# Side-chain edits in a nanobody against a carrier domain-containing protein

The target was a carrier domain-containing protein from Eubacteriales, possibly a single domain of it.

Target sequence: MIEQIEKNEKLDVVENEVKKAIEANLDMLYSDIRPDLDLSSINIDSMSFIKICASLETTFNFIFDDEMLAISSFKTLEDFISYVKSRAQI

Starting nanobody, numbered sequentially along the chain: EVQLVESGGGQVETGGSLRLSCQASGSISSFNLMAWFRQRPGKEREFVATINIKLDSTTYGSSVKGRFTISRDNAKSTVYLQMNSLKPEDTAVYYCYAYRPRRTSWGQGTQVTVSS

This is the structural model for those sequences.
Amino acid sequence: MIEQIEKNEKLDVVENEVKKAIEANLDMLYSDIRPDLDLSSINIDSMSFIKICASLETTFNFIFDDEMLAISSFKTLEDFISYVKSRAQI
Amino acid sequence: EVQLVESGGGQVETGGSLRLSCQASGSISSFNLMAWFRQRPGKEREFVATINIKLDSTTYGSSVKGRFTISRDNAKSTVYLQMNSLKPEDTAVYYCYAYRPRRTSWGQGTQVTVSS
């Protein structure tokens, strides 16, 4: 029970930081950055995506797997957030 | 092992202000993130505000944005939550949270009660 509650709370922190990184590097409003967002529907250039990944690497002190440095590796924003959560060691 | 101690909670009237403090037993510059969460009566613990120590940026929950401000004082090893324009629905236990890999910490919480 307590461990599940703590994990859910950590998940909220990661989601918010991912949204912040996206807002800082893309022309999107924070309110439009929802977990069910289809990442294939966004015109993200590779430099913007790398900047988003780098900010998350700095925030959560990990390094993306090489194969995950492309937006095509993720279907939805929720998938991207889940990957970050798995690497953040929370 | 870093300990977090919240203070500054109490009872205040609707429209009032409170400033919460979270003092860490060690340097907060060693953390990646610090945050405030709250648990309202009968509700699950929810996100309030985050300060990203490494990027020096802040994020707020939608229900508190524009009314609450998170800030820090590295010299005092303290993170603050300035709460303005308080409403009865802000009544909750407020928890300080600190993140770094493999070492997360929670405070014990401080009660905030907003009377109508």
């Amino acid at each position: 029970m307590i461990e599940q509650i703590e994990k859910n709370e950590k998940l909220d922190v990661v989601e918010n930081e991912v949204k912040k990184a996206i807002e800082a590097n893309l022309d999107m409003l924070y309110s439009d950055i929802r977990p069910d967002l289809d990442l294939s529907s966004i015109n993200i250039d590779s430099m913007s995506f790398i900047k988003i990944c780098a900010s998350l690497e700095t925030t959560f002190n990990f390094i993306f797997d090489d194969e995950m440095l492309a937006i095509s590796s993720f279907k939805t924003l929720e998938d991207f957030i889940s990957y970050v959560k798995s690497r953040a060691q929370i | 092992e870093v300990q977090l101690v919240e203070s500054g909670g109490g009872q205040v009237e609707t429209g009032g202000s409170l400033r919460l403090s979270c003092q860490a037993s060690g340097s907060i510059s060693s953390f990646n993130l610090m945050a405030w969460f709250r648990q309202r009566p009968g509700k699950e613990r929810e996100f309030v505000a985050t300060i990203n120590i490494k990027l020096d940026s802040t994020t707020y929950g939608s229900s508190v944005k524009g009314r609450f401000t998170i800030s820090r004082d590295n010299a005092k090893s303290t993170v603050y939550l300035q709460m303005n324009s308080l409403k009865p629905e802000d009544t909750a236990v407020y928890y300080c949270y600190a993140y770094r890999p493999r070492r997360t910490s929670w405070g014990q919480g401080t009660q905030v009660t907003v009377s109508s």

All structures and outcomes here were computed rather than measured.

## The CDR2 loop

Binding after L55→H + T59→R in the binder's CDR2 was predicted to be weaker. Neither the starting sequence nor this candidate had a reliable pose, so no contact explained the difference. The start remained the parent sequence.

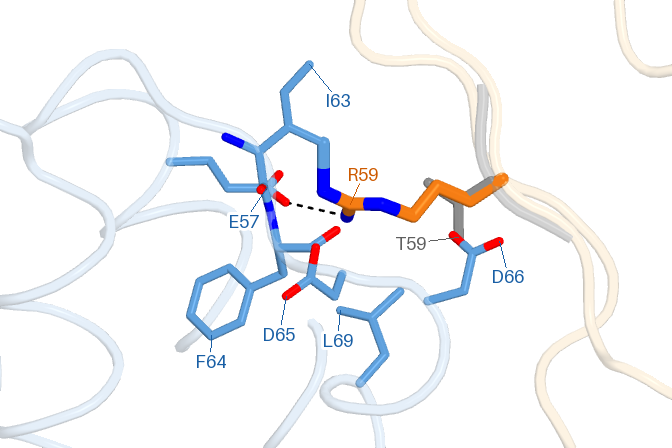
T59→R, with the old binder laid onto the new pose, showing the old side chain in gray, the new one in orange and target residues including E57, F64 and D65 in blue. These views use one predicted model apiece and draw its polar contacts as dashes; the description keeps to bonds found in a majority of the models.

All told, the S57→V variant was predicted to bind the target more weakly. Replacing this CDR2 hydroxyl with a branched hydrophobic group left the pose unresolved and the cause unknown. The edit was dropped.

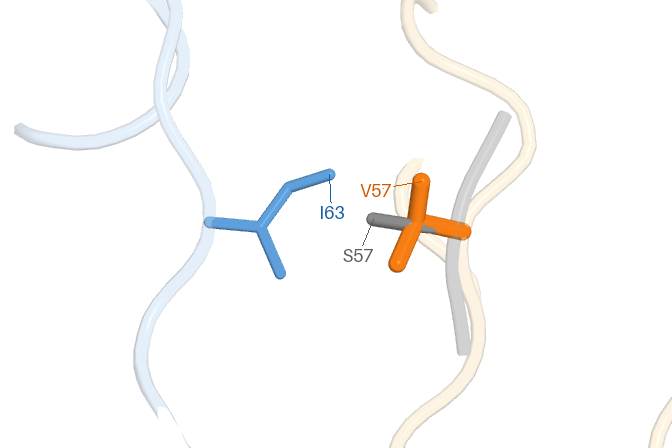
S57→V and target I63, with the old binder laid onto the new pose.

## CDR3 and the neighbouring loops

The Y97→W + Y99→F mutant was expected to bind more avidly than the parent sequence. A well-defined pose emerged, with W97 of CDR3 against target V13, and F99 against target F60 and I90. Rings without the tyrosine hydroxyl plausibly suited these nonpolar partners, although neither edit could be credited alone. Both were carried forward.

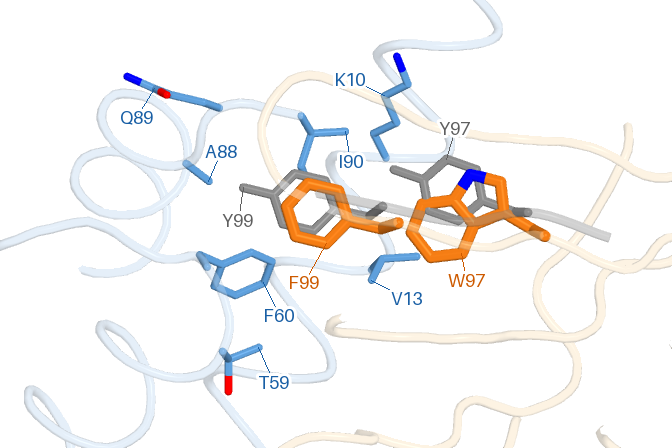
Y97→W + Y99→F with target residues including V13, F60 and I90.

Binding after L33→Q + R102→T was predicted to be much weaker. In the parent, L33 of CDR1 lay against target E17, T59 and F60, while R102 of CDR3 shared a main-chain hydrogen bond with target Q89. The candidate had no dependable pose and was discarded. A polar amide may have fitted poorly beside target F60, but the edit at 102 could also have contributed.

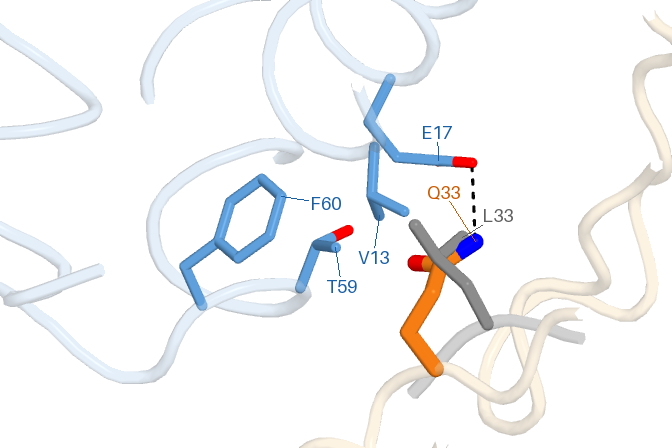
L33→Q with target V13, E17, T59 and F60.

All told, the T50→S variant bound the target more strongly in the prediction, and it became the parent. This CDR2 residue only grazed target E17, with or without its methyl group, so the contacts did not account for the gain.

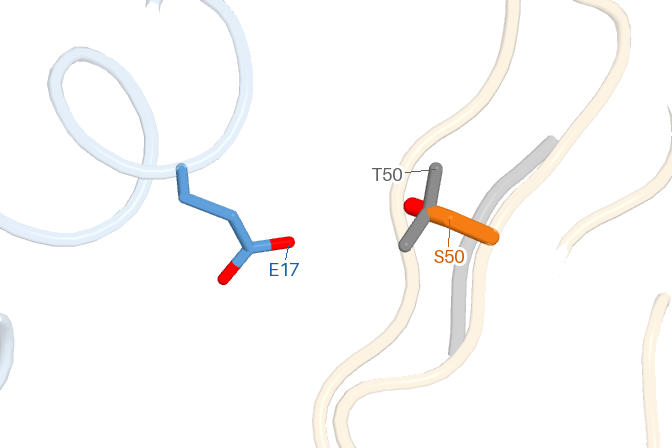
T50→S with target E17.

The F99→K mutant was expected to bind far less avidly than the parent sequence. Removing the ring that rested on target F60 and I90 left no reliable pose. This single edit suggested that the hydrophobic patch poorly tolerated a flexible, charged side chain. F99 was retained.

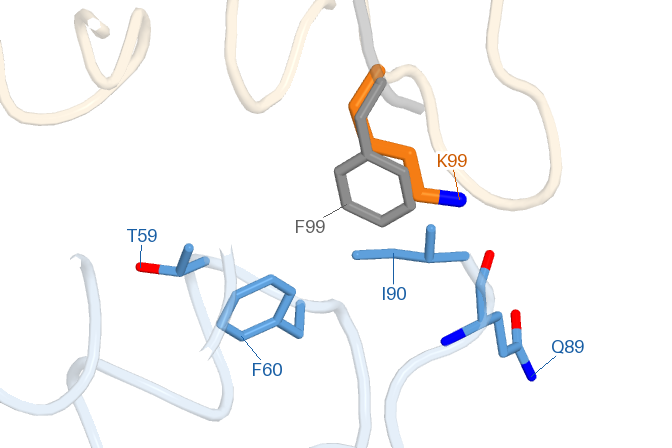
F99→K, laid onto the earlier design's pose, with target T59, F60, Q89 and I90.

Binding after P101→G + R103→E in CDR3 was computed to be stronger. P101 had packed against target N61, whereas G101 only brushed target F60 and N61. R103 had skimmed target Q89, and E103 had no steady partner. Binder R102 gained a hydrogen bond to the backbone of target N61, while binder T104 lost its contact with target I90. Glycine may have let the loop settle differently, though the two effects were not separated. Both edits were kept.

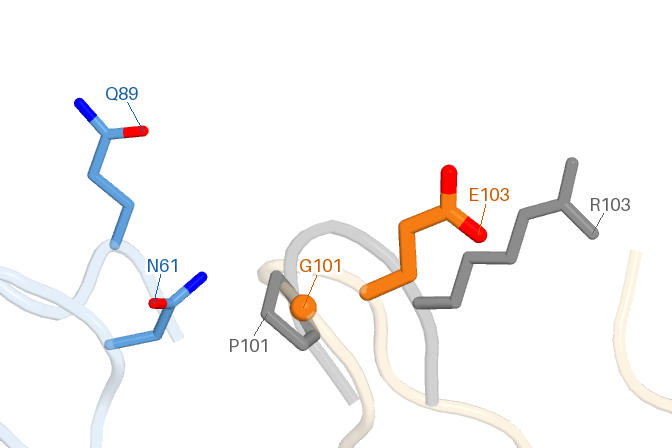
P101→G + R103→E with target N61 and Q89.

All told, the L33→P + F99→V variant was predicted to bind much more weakly. Both parent residues had touched target F60, L33 from CDR1 and F99 from CDR3, and the candidate could not be placed with confidence. Shorter side chains probably covered the patch less well, and proline may have distorted CDR1. Neither edit was adopted.

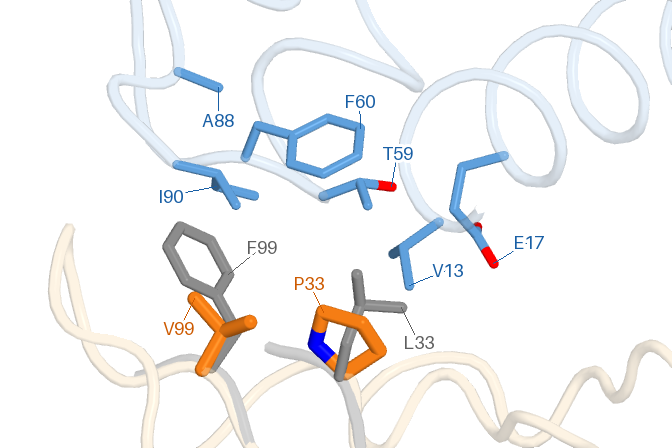
L33→P + F99→V, laid onto the earlier design's pose, with target residues including E17, F60 and I90.

The F99→N + G101→Y mutant was expected to bind far less avidly than the parent sequence, which was retained. N99 still reached target I90 but not F60, and Y101 merely grazed target N61. Binder N32 lost its hydrogen bonds to the backbone of target T58 and T59, as did binder R102 with target N61. New packing by binder N32, N52 and K54, on target F60, E17 and T59 respectively, apparently did not compensate.

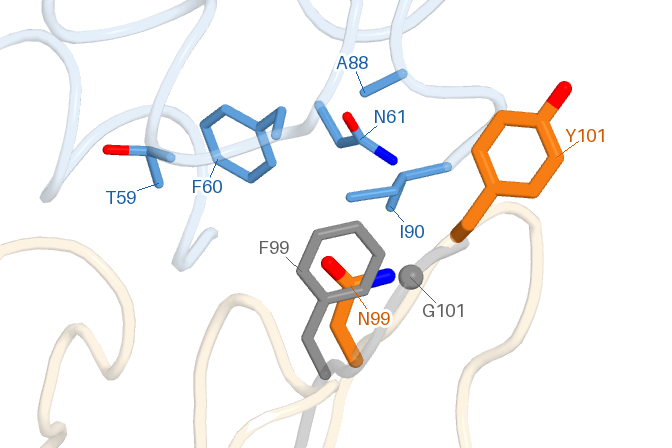
F99→N + G101→Y with target residues including F60, N61 and I90.

## CDR2 and the target helices

Binding after N52→S was predicted to be much weaker. The CDR2 asparagine had hydrogen-bonded to target E17 and T59, bridging two helical segments, and with serine the pose became uncertain. The shorter side chain, although polar, probably could not reach both partners. N52 stayed.

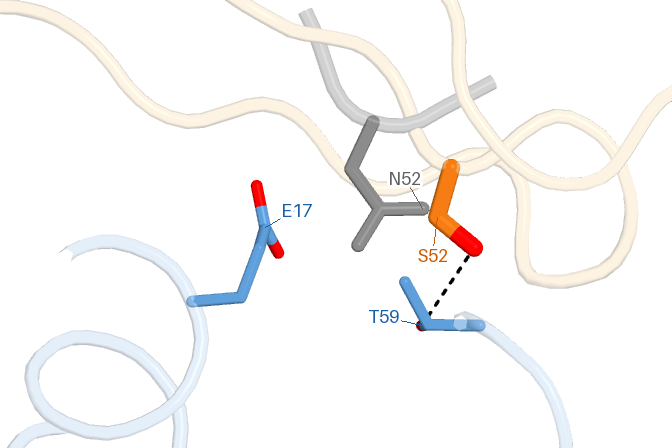
N52→S with target E17 and T59.

All told, the K54→I + L55→Y variant was modelled as binding more strongly. I54 packed against target T58, as the lysine had. Y55 kept the leucine's contact with target S55 and extended to target T58, while binder T104 regained target I90. The broader ring may have covered more of the helix, but the gain belonged to the pair, which was carried forward.

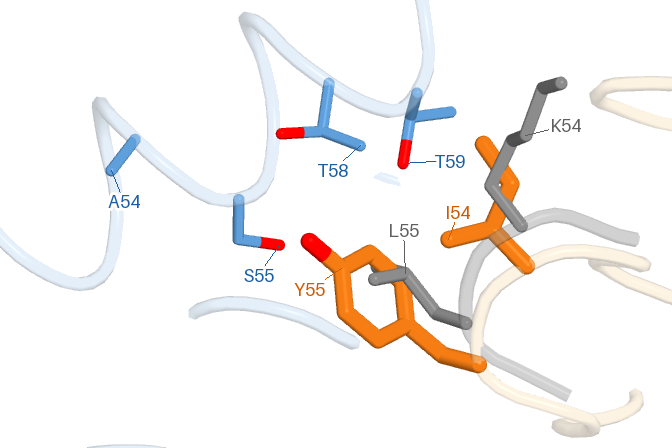
K54→I + L55→Y with target A54, S55, T58 and T59.

The N52→R + G101→D mutant was expected to bind far less avidly than the parent sequence. There, N52 bonded to target E17 and T59, and the backbone of G101 now bonded to target N61. The candidate placed larger, charged residues at both sites, either of which might have disrupted the fit. It lacked a trustworthy pose and was set aside.

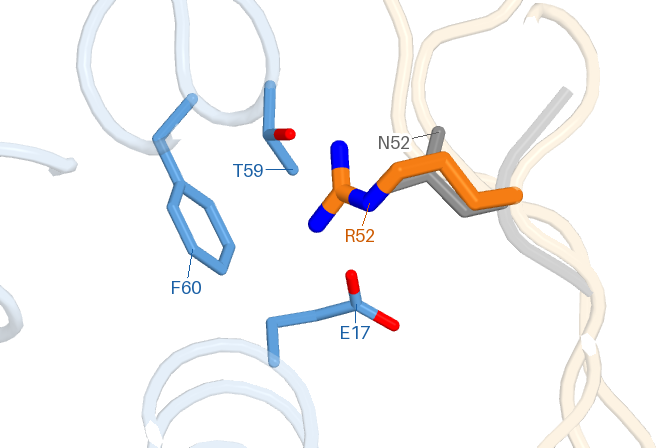
N52→R, laid onto the earlier design's pose, with target E17, T59 and F60.

## CDR3 and the target's C-terminal end

Binding after R100→D + T104→V was predicted to be stronger, and this candidate became the parent. Position 100 had no steady target contact with either charge. V104 packed against target I90 as threonine had, offering a methyl in place of a hydroxyl, which plausibly suited that nonpolar partner. Framework E44 gained a hydrogen bond to target N8, framework F47 met target N16, and F99 reached target Q89, although binder R102 lost its hydrogen bond to that residue. Neither edit was tested alone.

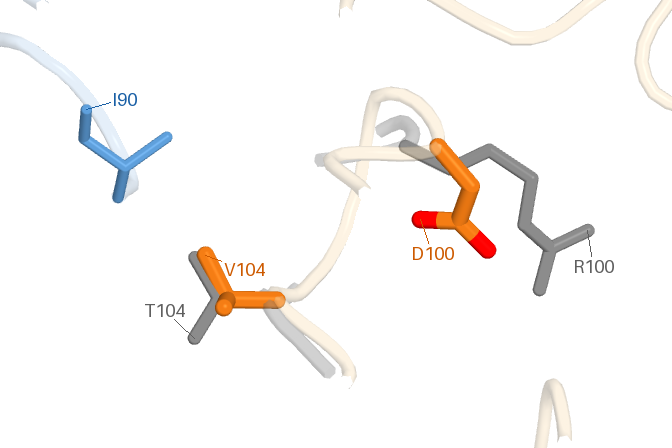
R100→D + T104→V with target I90.

All told, the F99→W + G101→H variant was computed to bind more weakly and was dropped. W99 kept the packing on target F60, Q89 and I90 and added a hydrogen bond to the Q89 backbone. H101 packed against target N61 but lacked the main-chain bond that glycine had made. Binder N32 lost its bond to the backbone of target T58, and framework E44 and R45 lost their contacts with target N8 and E9. The added bulk may have shifted the whole binder.

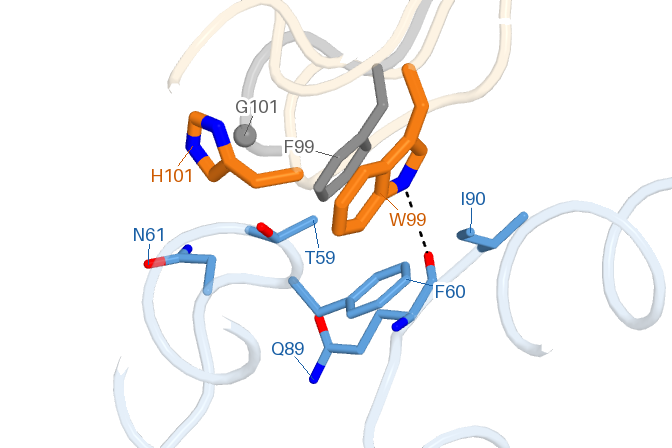
F99→W + G101→H with target residues including F60, N61, Q89 and I90.

## Contacts across the three CDRs

The Y55→I + S57→R mutant was expected to bind far less avidly than the parent sequence. Y55 had covered target S55 and T58, while S57 lay just within reach of target K20. No reliable pose remained, and the pair was rejected. Loss of the ring, or a positive charge brought near that lysine, could have been responsible.

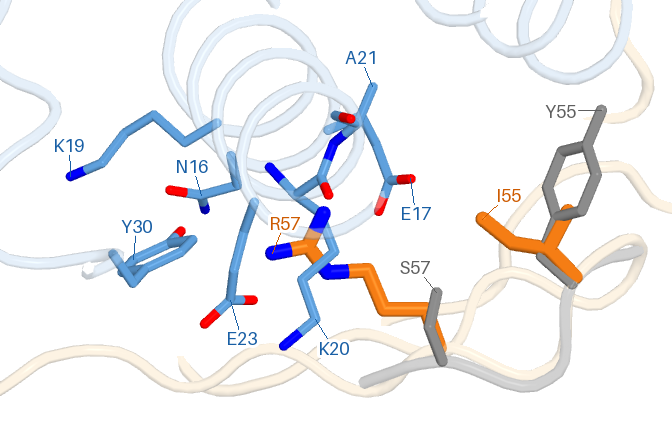
Y55→I + S57→R, laid onto the earlier design's pose, with target residues including E17, K20 and Y30.

Binding after N52→R alone was predicted to be much weaker, so the parent stood. The asparagine's bonds to target E17 and T59 gave way to an unresolved pose, even though arginine can pair with glutamate. Together with the serine result, this suggested that the site depended on the length and geometry of the amide.

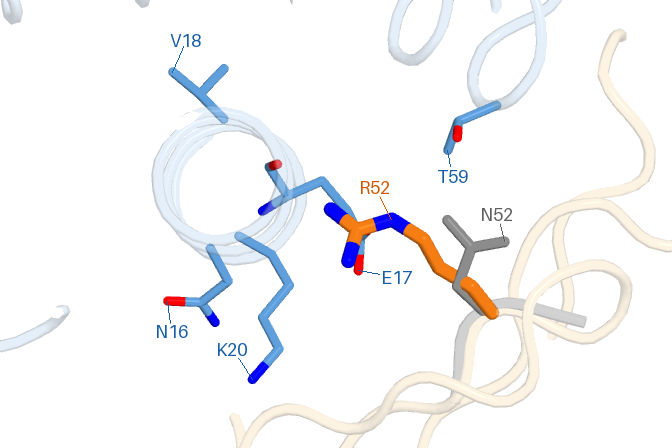
N52→R, laid onto the earlier design's pose, with target residues including E17, K20 and T59.

All told, the N32→I + W97→Y variant was predicted to bind much more weakly and was not kept. I32 in CDR1 still packed against target T59, but its hydrocarbon side chain could not reproduce the asparagine's hydrogen bonds to the backbone of target T58 and T59. Y97 touched target V13, whereas the larger tryptophan had also reached target I90. Either loss may have mattered.

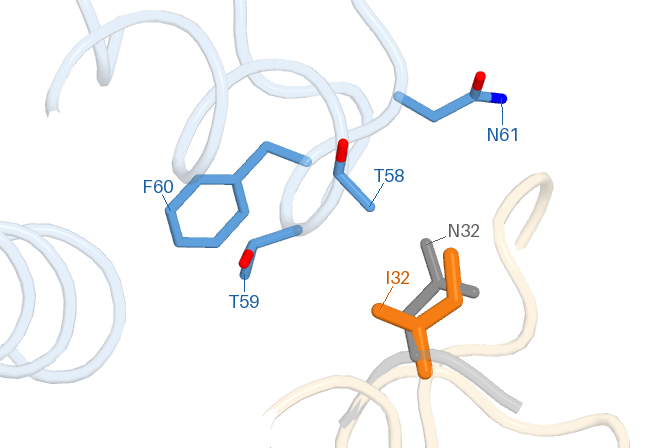
N32→I with target T58, T59, F60 and N61.

The G101→T mutant was expected to bind less avidly than the parent sequence. Threonine kept the main-chain hydrogen bond to target N61 and added packing there, so lost contacts did not explain the result. The loop may have preferred glycine's conformational freedom, consistent with every other candidate that replaced it. G101 was retained.

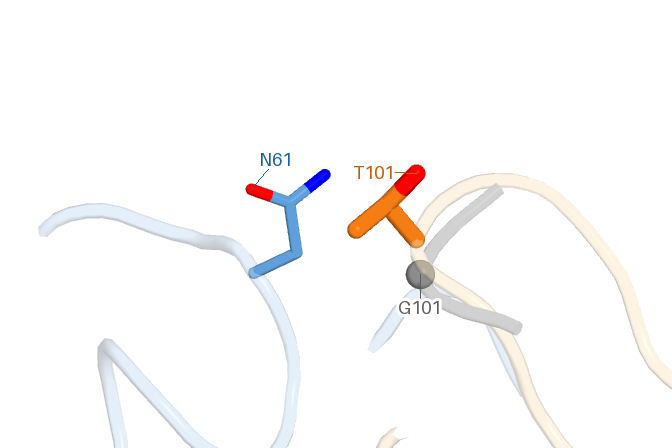
G101→T with target N61.

Binding after T58→D in the binder's CDR2 was predicted to be about the same. Both residues hydrogen-bonded to target K20 through their backbone, which probably explained why the side chain mattered little. The parent was unchanged.

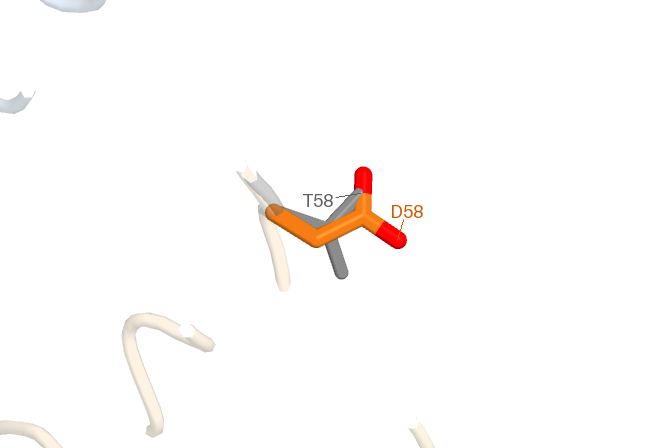
T58→D, with no target residue close enough to be drawn.

## The interface as a whole

The best design carried T50→S + K54→I + L55→Y + Y97→W + Y99→F + R100→D + P101→G + R103→E + T104→V. It had a confidently modelled interface and was predicted to bind far more strongly than the start.

Final sequence: EVQLVESGGGQVETGGSLRLSCQASGSISSFNLMAWFRQRPGKEREFVASINIIYDSTTYGSSVKGRFTISRDNAKSTVYLQMNSLKPEDTAVYYCWAFDGREVSWGQGTQVTVSS

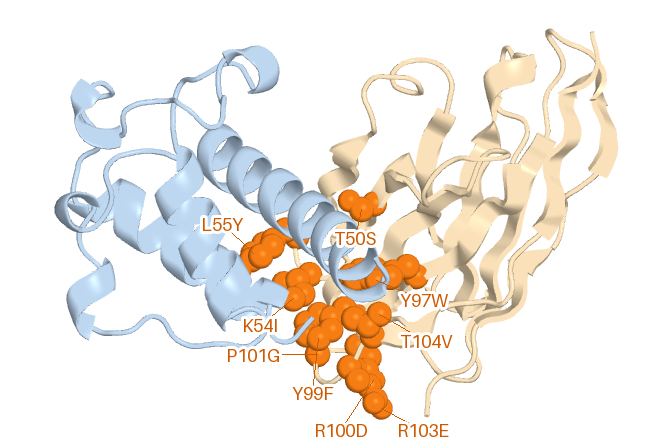
The final complex, with the target in pale blue, the binder in pale orange and side chains that differ from the start as orange spheres.

The predictions favored hydrophobic coverage of target V13, F60 and I90 by binder L33, W97, F99 and V104, with the clearest single-edit evidence for F99. Beside this patch they favored compact amides: binder N52 bridging target E17 and T59 and, on less direct evidence, binder N32 bonding to the backbone of target T58 and T59. Glycine was preferred at binder position 101, next to target N61, and serine at 50. Binder I54 and Y55 were favored as a pair against target S55 and T58.

Framework F37, E44, R45, F47 and W106 completed the modelled interface along the target helix from N8 to N16, including a salt bridge between binder R45 and target E9, but were never edited. Binder position 58 accepted either threonine or aspartate.

The predictions argued against lysine at binder position 99, against shortening or lengthening N52, and against adding a side chain at 101. In combined edits, they also disfavored small residues at 99, glutamine or proline at 33, and isoleucine at 32 or 55.